# Swapping residues in a nanobody against a ThiamineS protein

An isoleucine sits just ahead of the glycine tail of a ThiamineS protein from Synergistales, offering a binder both a greasy side chain and a stretch of backbone to hydrogen-bond with. That protein was the target for this series of nanobody (VHH) designs.

Target sequence: MATLILMPELAGGKEKKIELSIDRPLALCEVLKMGGVDPAIVGVAVCNGKMLSMDEAIQPGDSIKLLPFIGGG

Starting nanobody: QVQLQESGGGLVQAGGSLRLSCAVSGSFSEILEAGWYRQAPGKQREFVASITGFGRTRYRDSVKGRFTISRDNAKNTVYLQMNSLKPEDTAVYYCNALILGTDPPGDIYSYWGQGTQVTVSS

Modelled complex:
């Protein structure tokens, strides 16, 4: 299970969590698509105290914070 | 504490160029995003440009092709190169940054600079 945490700025309100069943490492961009999150609107992704690139592998059990670009768009 | 210090503003004739700098100092892990806003007297603050830690950029439509945002991670400094300046670019320019904290790790904070005046004369 990986968790996408859409911070309020991206979710348009309260923080939103999306839980995904993955059983192997997947690129962040793939995990975003699985969760219905367009990678183009994500400015920043943070996991385990560091910023992630779109190609970075997401492990089962990871929780990823997502924020938009500064300026919203 | 994290501090953002803008520099590089001033008076320039239309068609000219300026380069703004935003130096980020203090106790932090990394700059996640940084950007520039501007505000002219009597107007709302408006987005100008932003850049992520990996170099993804966005621009206000009216500045595309004229302004370039960049960053130097070794210096923790963000730049705005402003070319082909117009009188309507006159404003106070503010740096904004999303900062990844160190204690606790993973907290994200937003900081603003004090602003630097850009005046473009016709």

All structures were generated by a model, and the effects on binding were predicted from them rather than measured. Numbering runs sequentially along each chain, with no antibody scheme.

In the starting model, that isoleucine, Ile70, lay among the binder's Glu33, Tyr37, Phe47, Ser50 and Leu98. The binder's CDR2 loop met the neighbouring target Phe69, while Leu32 of CDR1 covered the target's Val44, Val46 and Met51. Each design was made from the best one so far, called the parent sequence, and compared with it.

## S50L+T57D

The CDR2 pair S50L+T57D was predicted to be strongly deleterious. Binder Ser50 had hydrogen-bonded to the backbone of target Ile70, while Thr57 only grazed target Phe69. Leucine has no hydroxyl to make that bond, a plausible cost, but the model could not place this design reliably. The starting sequence remained the parent.

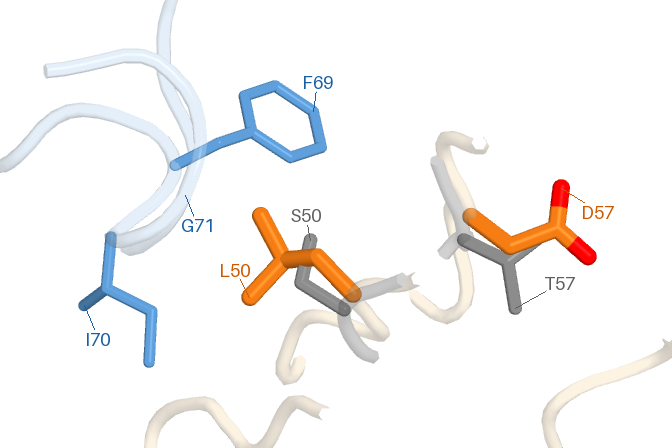
S50L+T57D near target Phe69, Ile70 and Gly71, with old side chains in gray, new ones in orange and target residues in blue. Dashes in these pictures mark polar contacts in a single prediction; the text counts only contacts that most of the models share.

## F54L+G106E

F54L+G106E came out ahead in the prediction. In CDR2, Phe54 had touched target Met51, Leu52 and Ser53, and the smaller leucine kept only Ser53. In CDR3, Glu106 preserved glycine's backbone hydrogen bond to target Lys65, reached target Asn48 and Gly49, and bonded to the latter's backbone. That extra reach may explain the gain, though neither swap was tested alone. Both were carried forward.

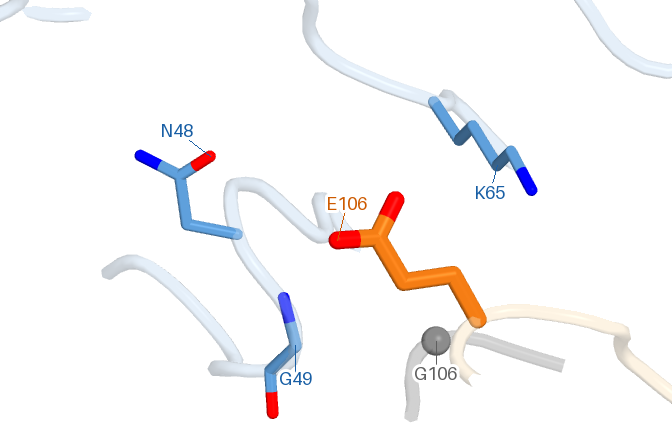
G106E with target Asn48, Gly49 and Lys65.

## S29Q+S50I

With S29Q+S50I, predicted binding was greatly reduced. CDR1 position 29 hardly met target Gly49 before or after. Binder Ile50 leaned on target Phe69 and Ile70 but gave up serine's hydrogen bond, and the framework's Tyr37 and Phe47 lost contact with Ile70. The branched side chain probably crowded that pocket. The parent sequence was kept.

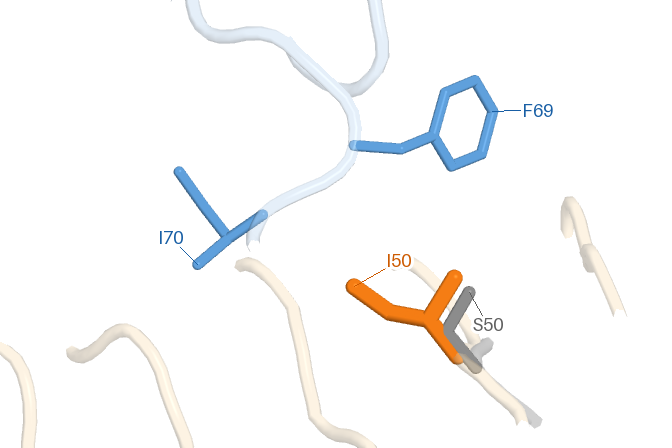
S50I beside target Phe69 and Ile70.

## T52E+R56Q

T52E+R56Q ranked far worse and was dropped. In the parent's CDR2, Thr52 rested against target Val44 and Phe69, while Arg56 touched Phe69 and hydrogen-bonded to the backbone of target Val42. No dependable complex emerged for the new design. A charge beside nonpolar residues could be costly, and glutamine may be too short to stand in for arginine.

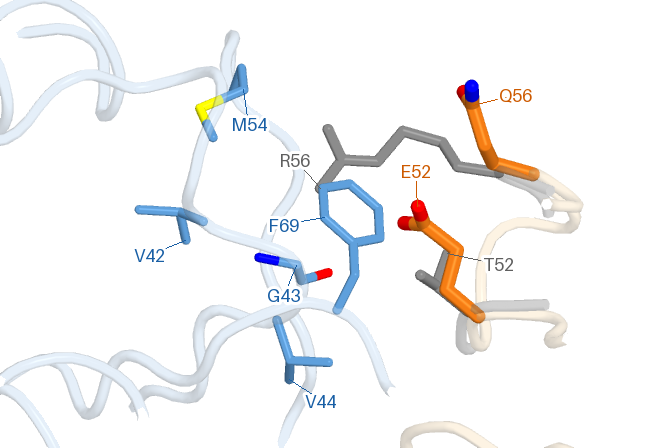
T52E+R56Q with target residues including Val42, Val44 and Phe69.

## E33M+E106L

The modelled interaction got weaker with E33M+E106L. In CDR1, Met33 kept glutamate's contacts with target Val44, Phe69 and Ile70 and added Gly43, but lost the hydrogen bond to Ile70's backbone. Binder Leu106 merely brushed target Gly49 and Lys65, where Glu106 had made hydrogen bonds. Added hydrophobic surface apparently did not repay the lost polar contacts, and both glutamates stayed.

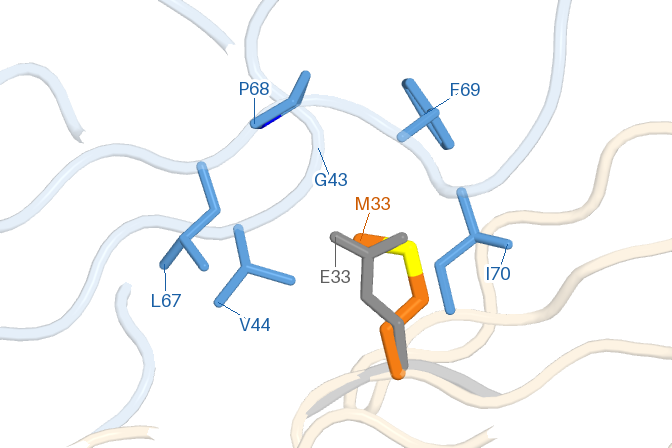
E33M among target Gly43, Val44, Phe69 and Ile70.

## G53R+L100Q

G53R+L100Q fell far behind in the prediction. Gly53 in CDR2 had only skimmed target Met51, whereas Leu100 in CDR3 sat against target Val46 and Gly49. The new complex was too uncertain to interpret, though arginine may have strained the loop and glutamine is a poorer partner for valine. Neither swap was kept.

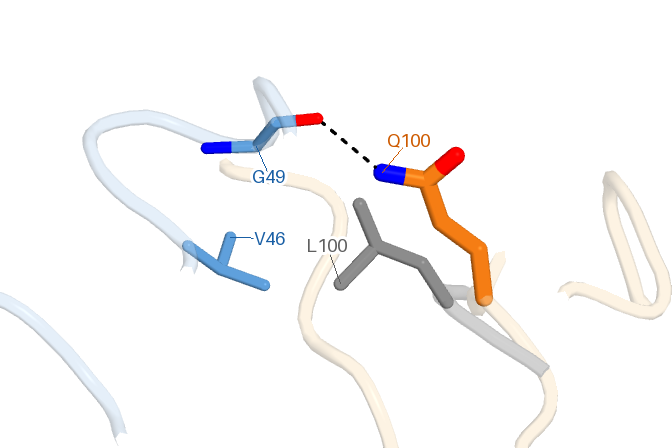
L100Q next to target Val46 and Gly49.

## G53M+I108W

Predicted binding dropped sharply with G53M+I108W, leaving the parent sequence in place. Both swaps added bulk, at the CDR2 glycine near target Met51 and at a CDR3 isoleucine that touched target Leu67. Crowding is a reasonable guess, but the model gave no trustworthy arrangement to check it against.

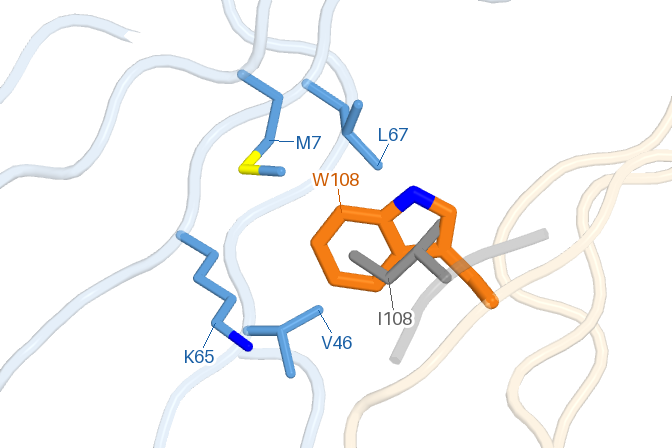
I108W with target Met7, Val46, Lys65 and Leu67.

## T52I+R58M

T52I+R58M was predicted to be highly deleterious and was set aside. Both CDR2 residues had flanked target Phe69, with Thr52 also meeting target Val44 and Arg58 reaching target Gly73. The new contacts could not be established. Making an aromatic ring's neighbours greasier was evidently not enough, perhaps because their shape and polarity mattered too.

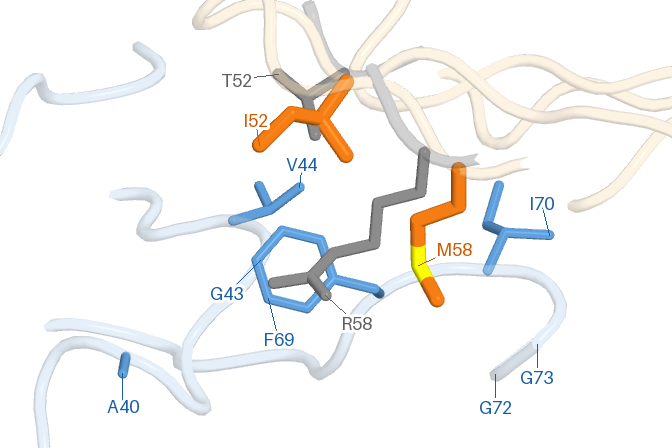
T52I+R58M near target Val44, Phe69 and Gly73.

## L32R+E106F

The design carrying L32R+E106F ranked much worse, and the model found no convincing placement for it. Arginine would bring a charge to the hydrophobic patch of target Val44, Val46 and Met51 that binder Leu32 had covered. Phenylalanine, meanwhile, cannot reproduce binder Glu106's side-chain bond to target Gly49. Either could have hurt, and both were discarded.

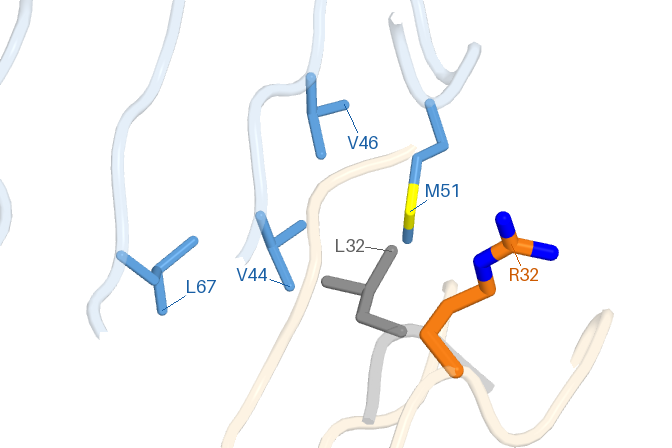
L32R facing target Val44, Val46, Met51 and Leu67.

## L98Y+P105G

With the CDR3 pair L98Y+P105G, the modelled interaction got much stronger. Binder Leu98 had touched target Leu67. Tyrosine kept that contact, extended to target Ile70 and Glu9, and hydrogen-bonded to Glu9. A ring tipped with a hydroxyl suits a spot where nonpolar residues border an acid.

Binder Pro105 had made no lasting contact, but Gly105 formed a backbone hydrogen bond to target Lys65, possibly helped by its flexibility. Binder Ile108 also settled against Lys65. The credit could not be divided between the swaps, and both entered the parent sequence.

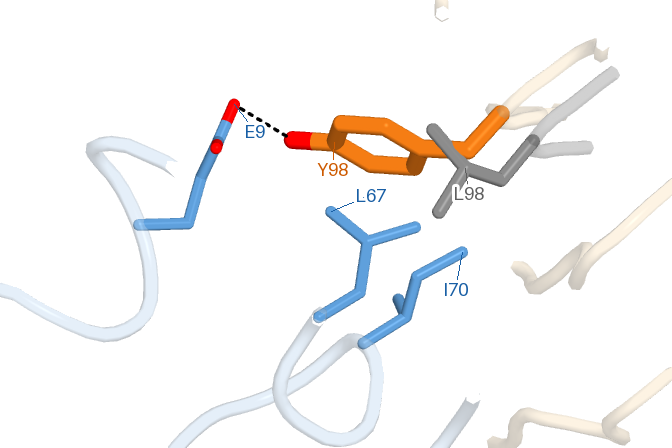
L98Y with target Glu9, Leu67 and Ile70.

## L54Y+Y98K

L54Y+Y98K came out behind the new parent in the prediction. Binder Lys98 formed a salt bridge with target Glu9 and still touched Ile70, but no longer met Leu67. Binder Tyr54 contacted target Val44 and Met51 where leucine had met Met51 and Ser53, and binder Arg56 lost its bond to target Val42. The charge pair seemingly could not offset these changes, so the parent stood.

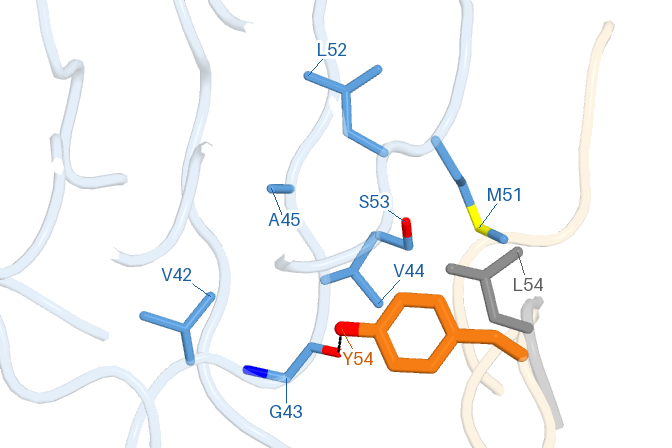
L54Y near target Val42, Val44, Met51 and Ser53.

## S50W+R58L

S50W+R58L greatly reduced predicted binding and was not kept. Binder Trp50 spread over target Phe69, Ile70 and Gly71 without serine's hydrogen bond, while Leu58 touched Phe69 as arginine had. Despite some new contacts nearby, binder Tyr37 and Phe47 lost Ile70, and Tyr37 lost its bond to Gly71's backbone. As with isoleucine, bulk at position 50 appeared to separate the target's tail from the framework.

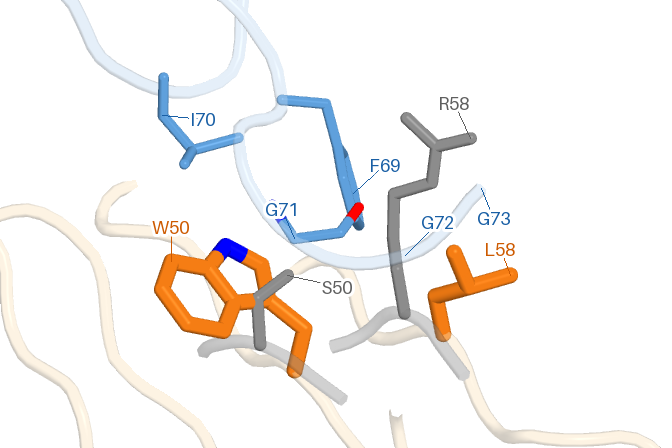
S50W+R58L along the target's tail, Phe69 to Gly73.

## L54E+R58D

L54E+R58D ranked far worse than the parent sequence. Neither acidic residue held a steady contact, whereas binder Leu54 had met target Met51 and Ser53, and Arg58 had met target Phe69. The nanobody shifted: its Tyr98 gained target Val44 and Pro68, but its Ser50 lost the bond to target Ile70. Carboxylates probably suited these largely nonpolar partners poorly, and the design was dropped.

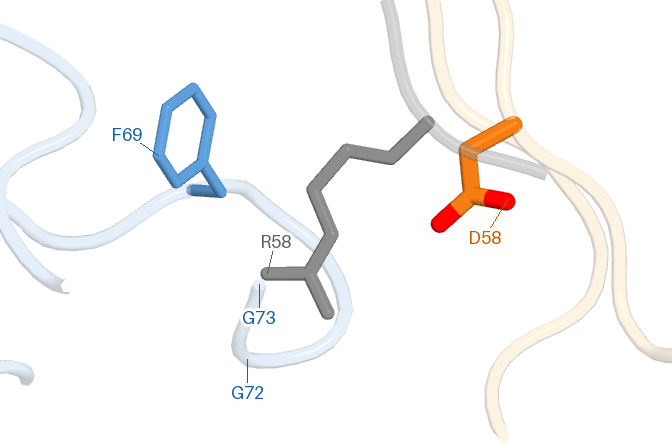
R58D with target Phe69, Gly72 and Gly73.

## E33R+S50A

The prediction put E33R+S50A far behind. Binder Arg33 made a salt bridge with target Glu9 and a hydrogen bond to the backbone of target Pro68, but left Val44 and Ile70. Binder Ala50 only grazed target Phe69. Both positions had thus given up their bonds to Ile70's backbone, which the new polar contacts apparently could not replace. The parent was retained.

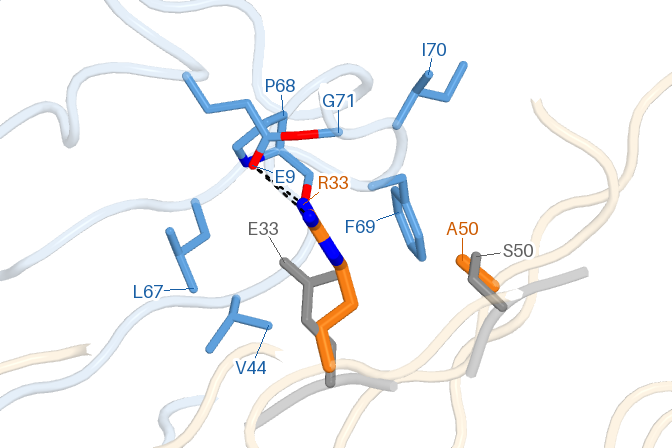
E33R+S50A amid target Glu9, Val44, Pro68, Phe69 and Ile70.

## L32I+D107W

For L32I+D107W, the modelled interaction was much weaker. Binder Ile32 touched target Val44, Val46 and Met51 just as leucine had, and CDR3 position 107 stayed at the fringe of target Lys65. The contacts did not explain this result. Neither swap went forward.

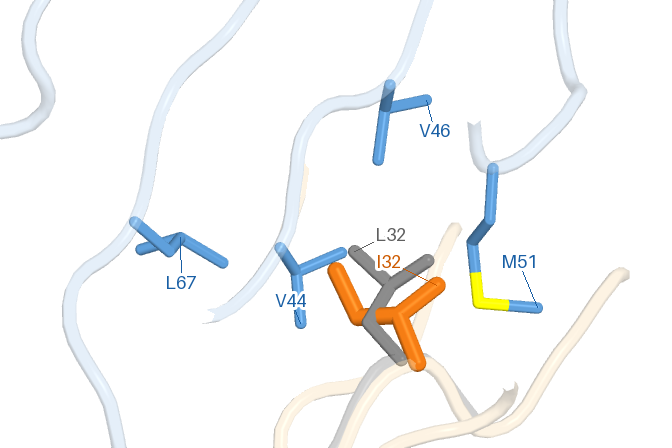
L32I against target Val44, Val46, Met51 and Leu67.

## E33W+N96I

E33W+N96I was predicted to be strongly deleterious and was discarded. Binder Trp33 kept target Val44 and Ile70 but lost Phe69 and the Ile70 backbone bond. In CDR3, Asn96's faint contact with Ile70 disappeared with isoleucine. Every replacement for Glu33 had lost the same hydrogen bond, suggesting that it mattered.

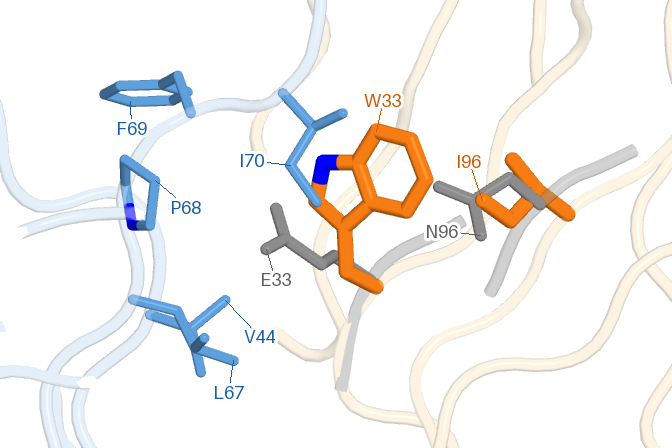
E33W+N96I near target Val44, Phe69 and Ile70.

## L100Q+G105L

Predicted binding was reduced by L100Q+G105L. Binder Gln100 kept target Gly49 but let go of Val46, and Leu105 lacked glycine's backbone bond to target Lys65. Binder Pro104 and Ile108 gained contacts, while Leu54, Arg56 and Tyr98 lost some. A poorer hydrophobic match and a less flexible CDR3 may both have contributed. The parent sequence stayed.

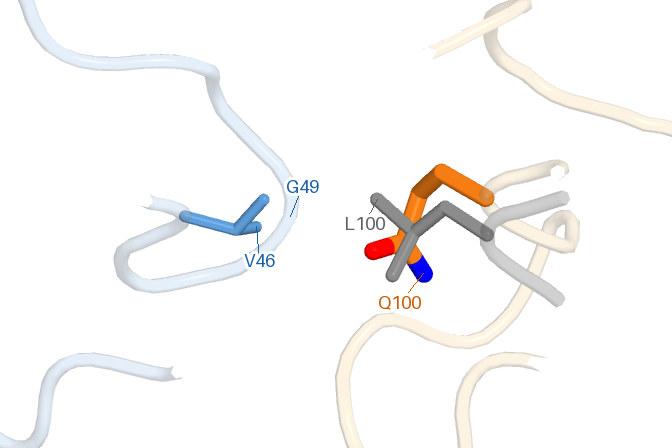
L100Q beside target Val46 and Gly49.

## The final design: F54L+L98Y+P105G+G106E

The best design combined F54L+G106E with L98Y+P105G. It ranked far better than the starting nanobody, and its interface was predicted with confidence.

Final sequence: QVQLQESGGGLVQAGGSLRLSCAVSGSFSEILEAGWYRQAPGKQREFVASITGLGRTRYRDSVKGRFTISRDNAKNTVYLQMNSLKPEDTAVYYCNAYILGTDPGEDIYSYWGQGTQVTVSS

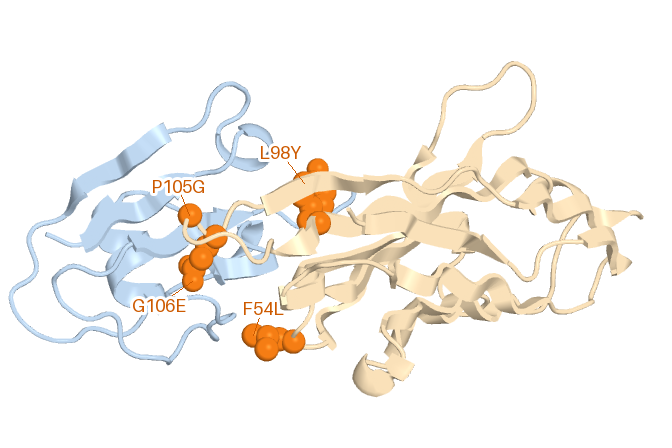
The whole final complex, with the target in pale blue, the binder in pale orange and the side chains of F54L+L98Y+P105G+G106E as orange spheres.

## What this target wants from a binder

Because swaps always came in pairs, preferences at single positions are inferences. Most consistently, the predictions favored holding target Ile70 by both side chain and backbone. The binder's Tyr37 and Phe47 supplied aromatic surfaces, while Glu33 and a small Ser50 supplied hydrogen bonds. Around target Phe69, the preferred designs kept binder Thr52, Arg56 and Arg58.

On the target's Val44, Val46 and Met51 patch, the predictions favored leucines at binder positions 32, 54 and 100. In CDR3, they favored Tyr98 spanning target Glu9, Leu67 and Ile70, a flexible Gly105 and an aliphatic Ile108 beside target Lys65, and Glu106 bonding to target Gly49.

The changes to avoid, by these predictions, were adding bulk or removing the hydroxyl at binder position 50, enlarging Gly53, placing new charges against the hydrophobic patch or target Phe69, and trading hydrogen bonds to the target's backbone for greasy contacts.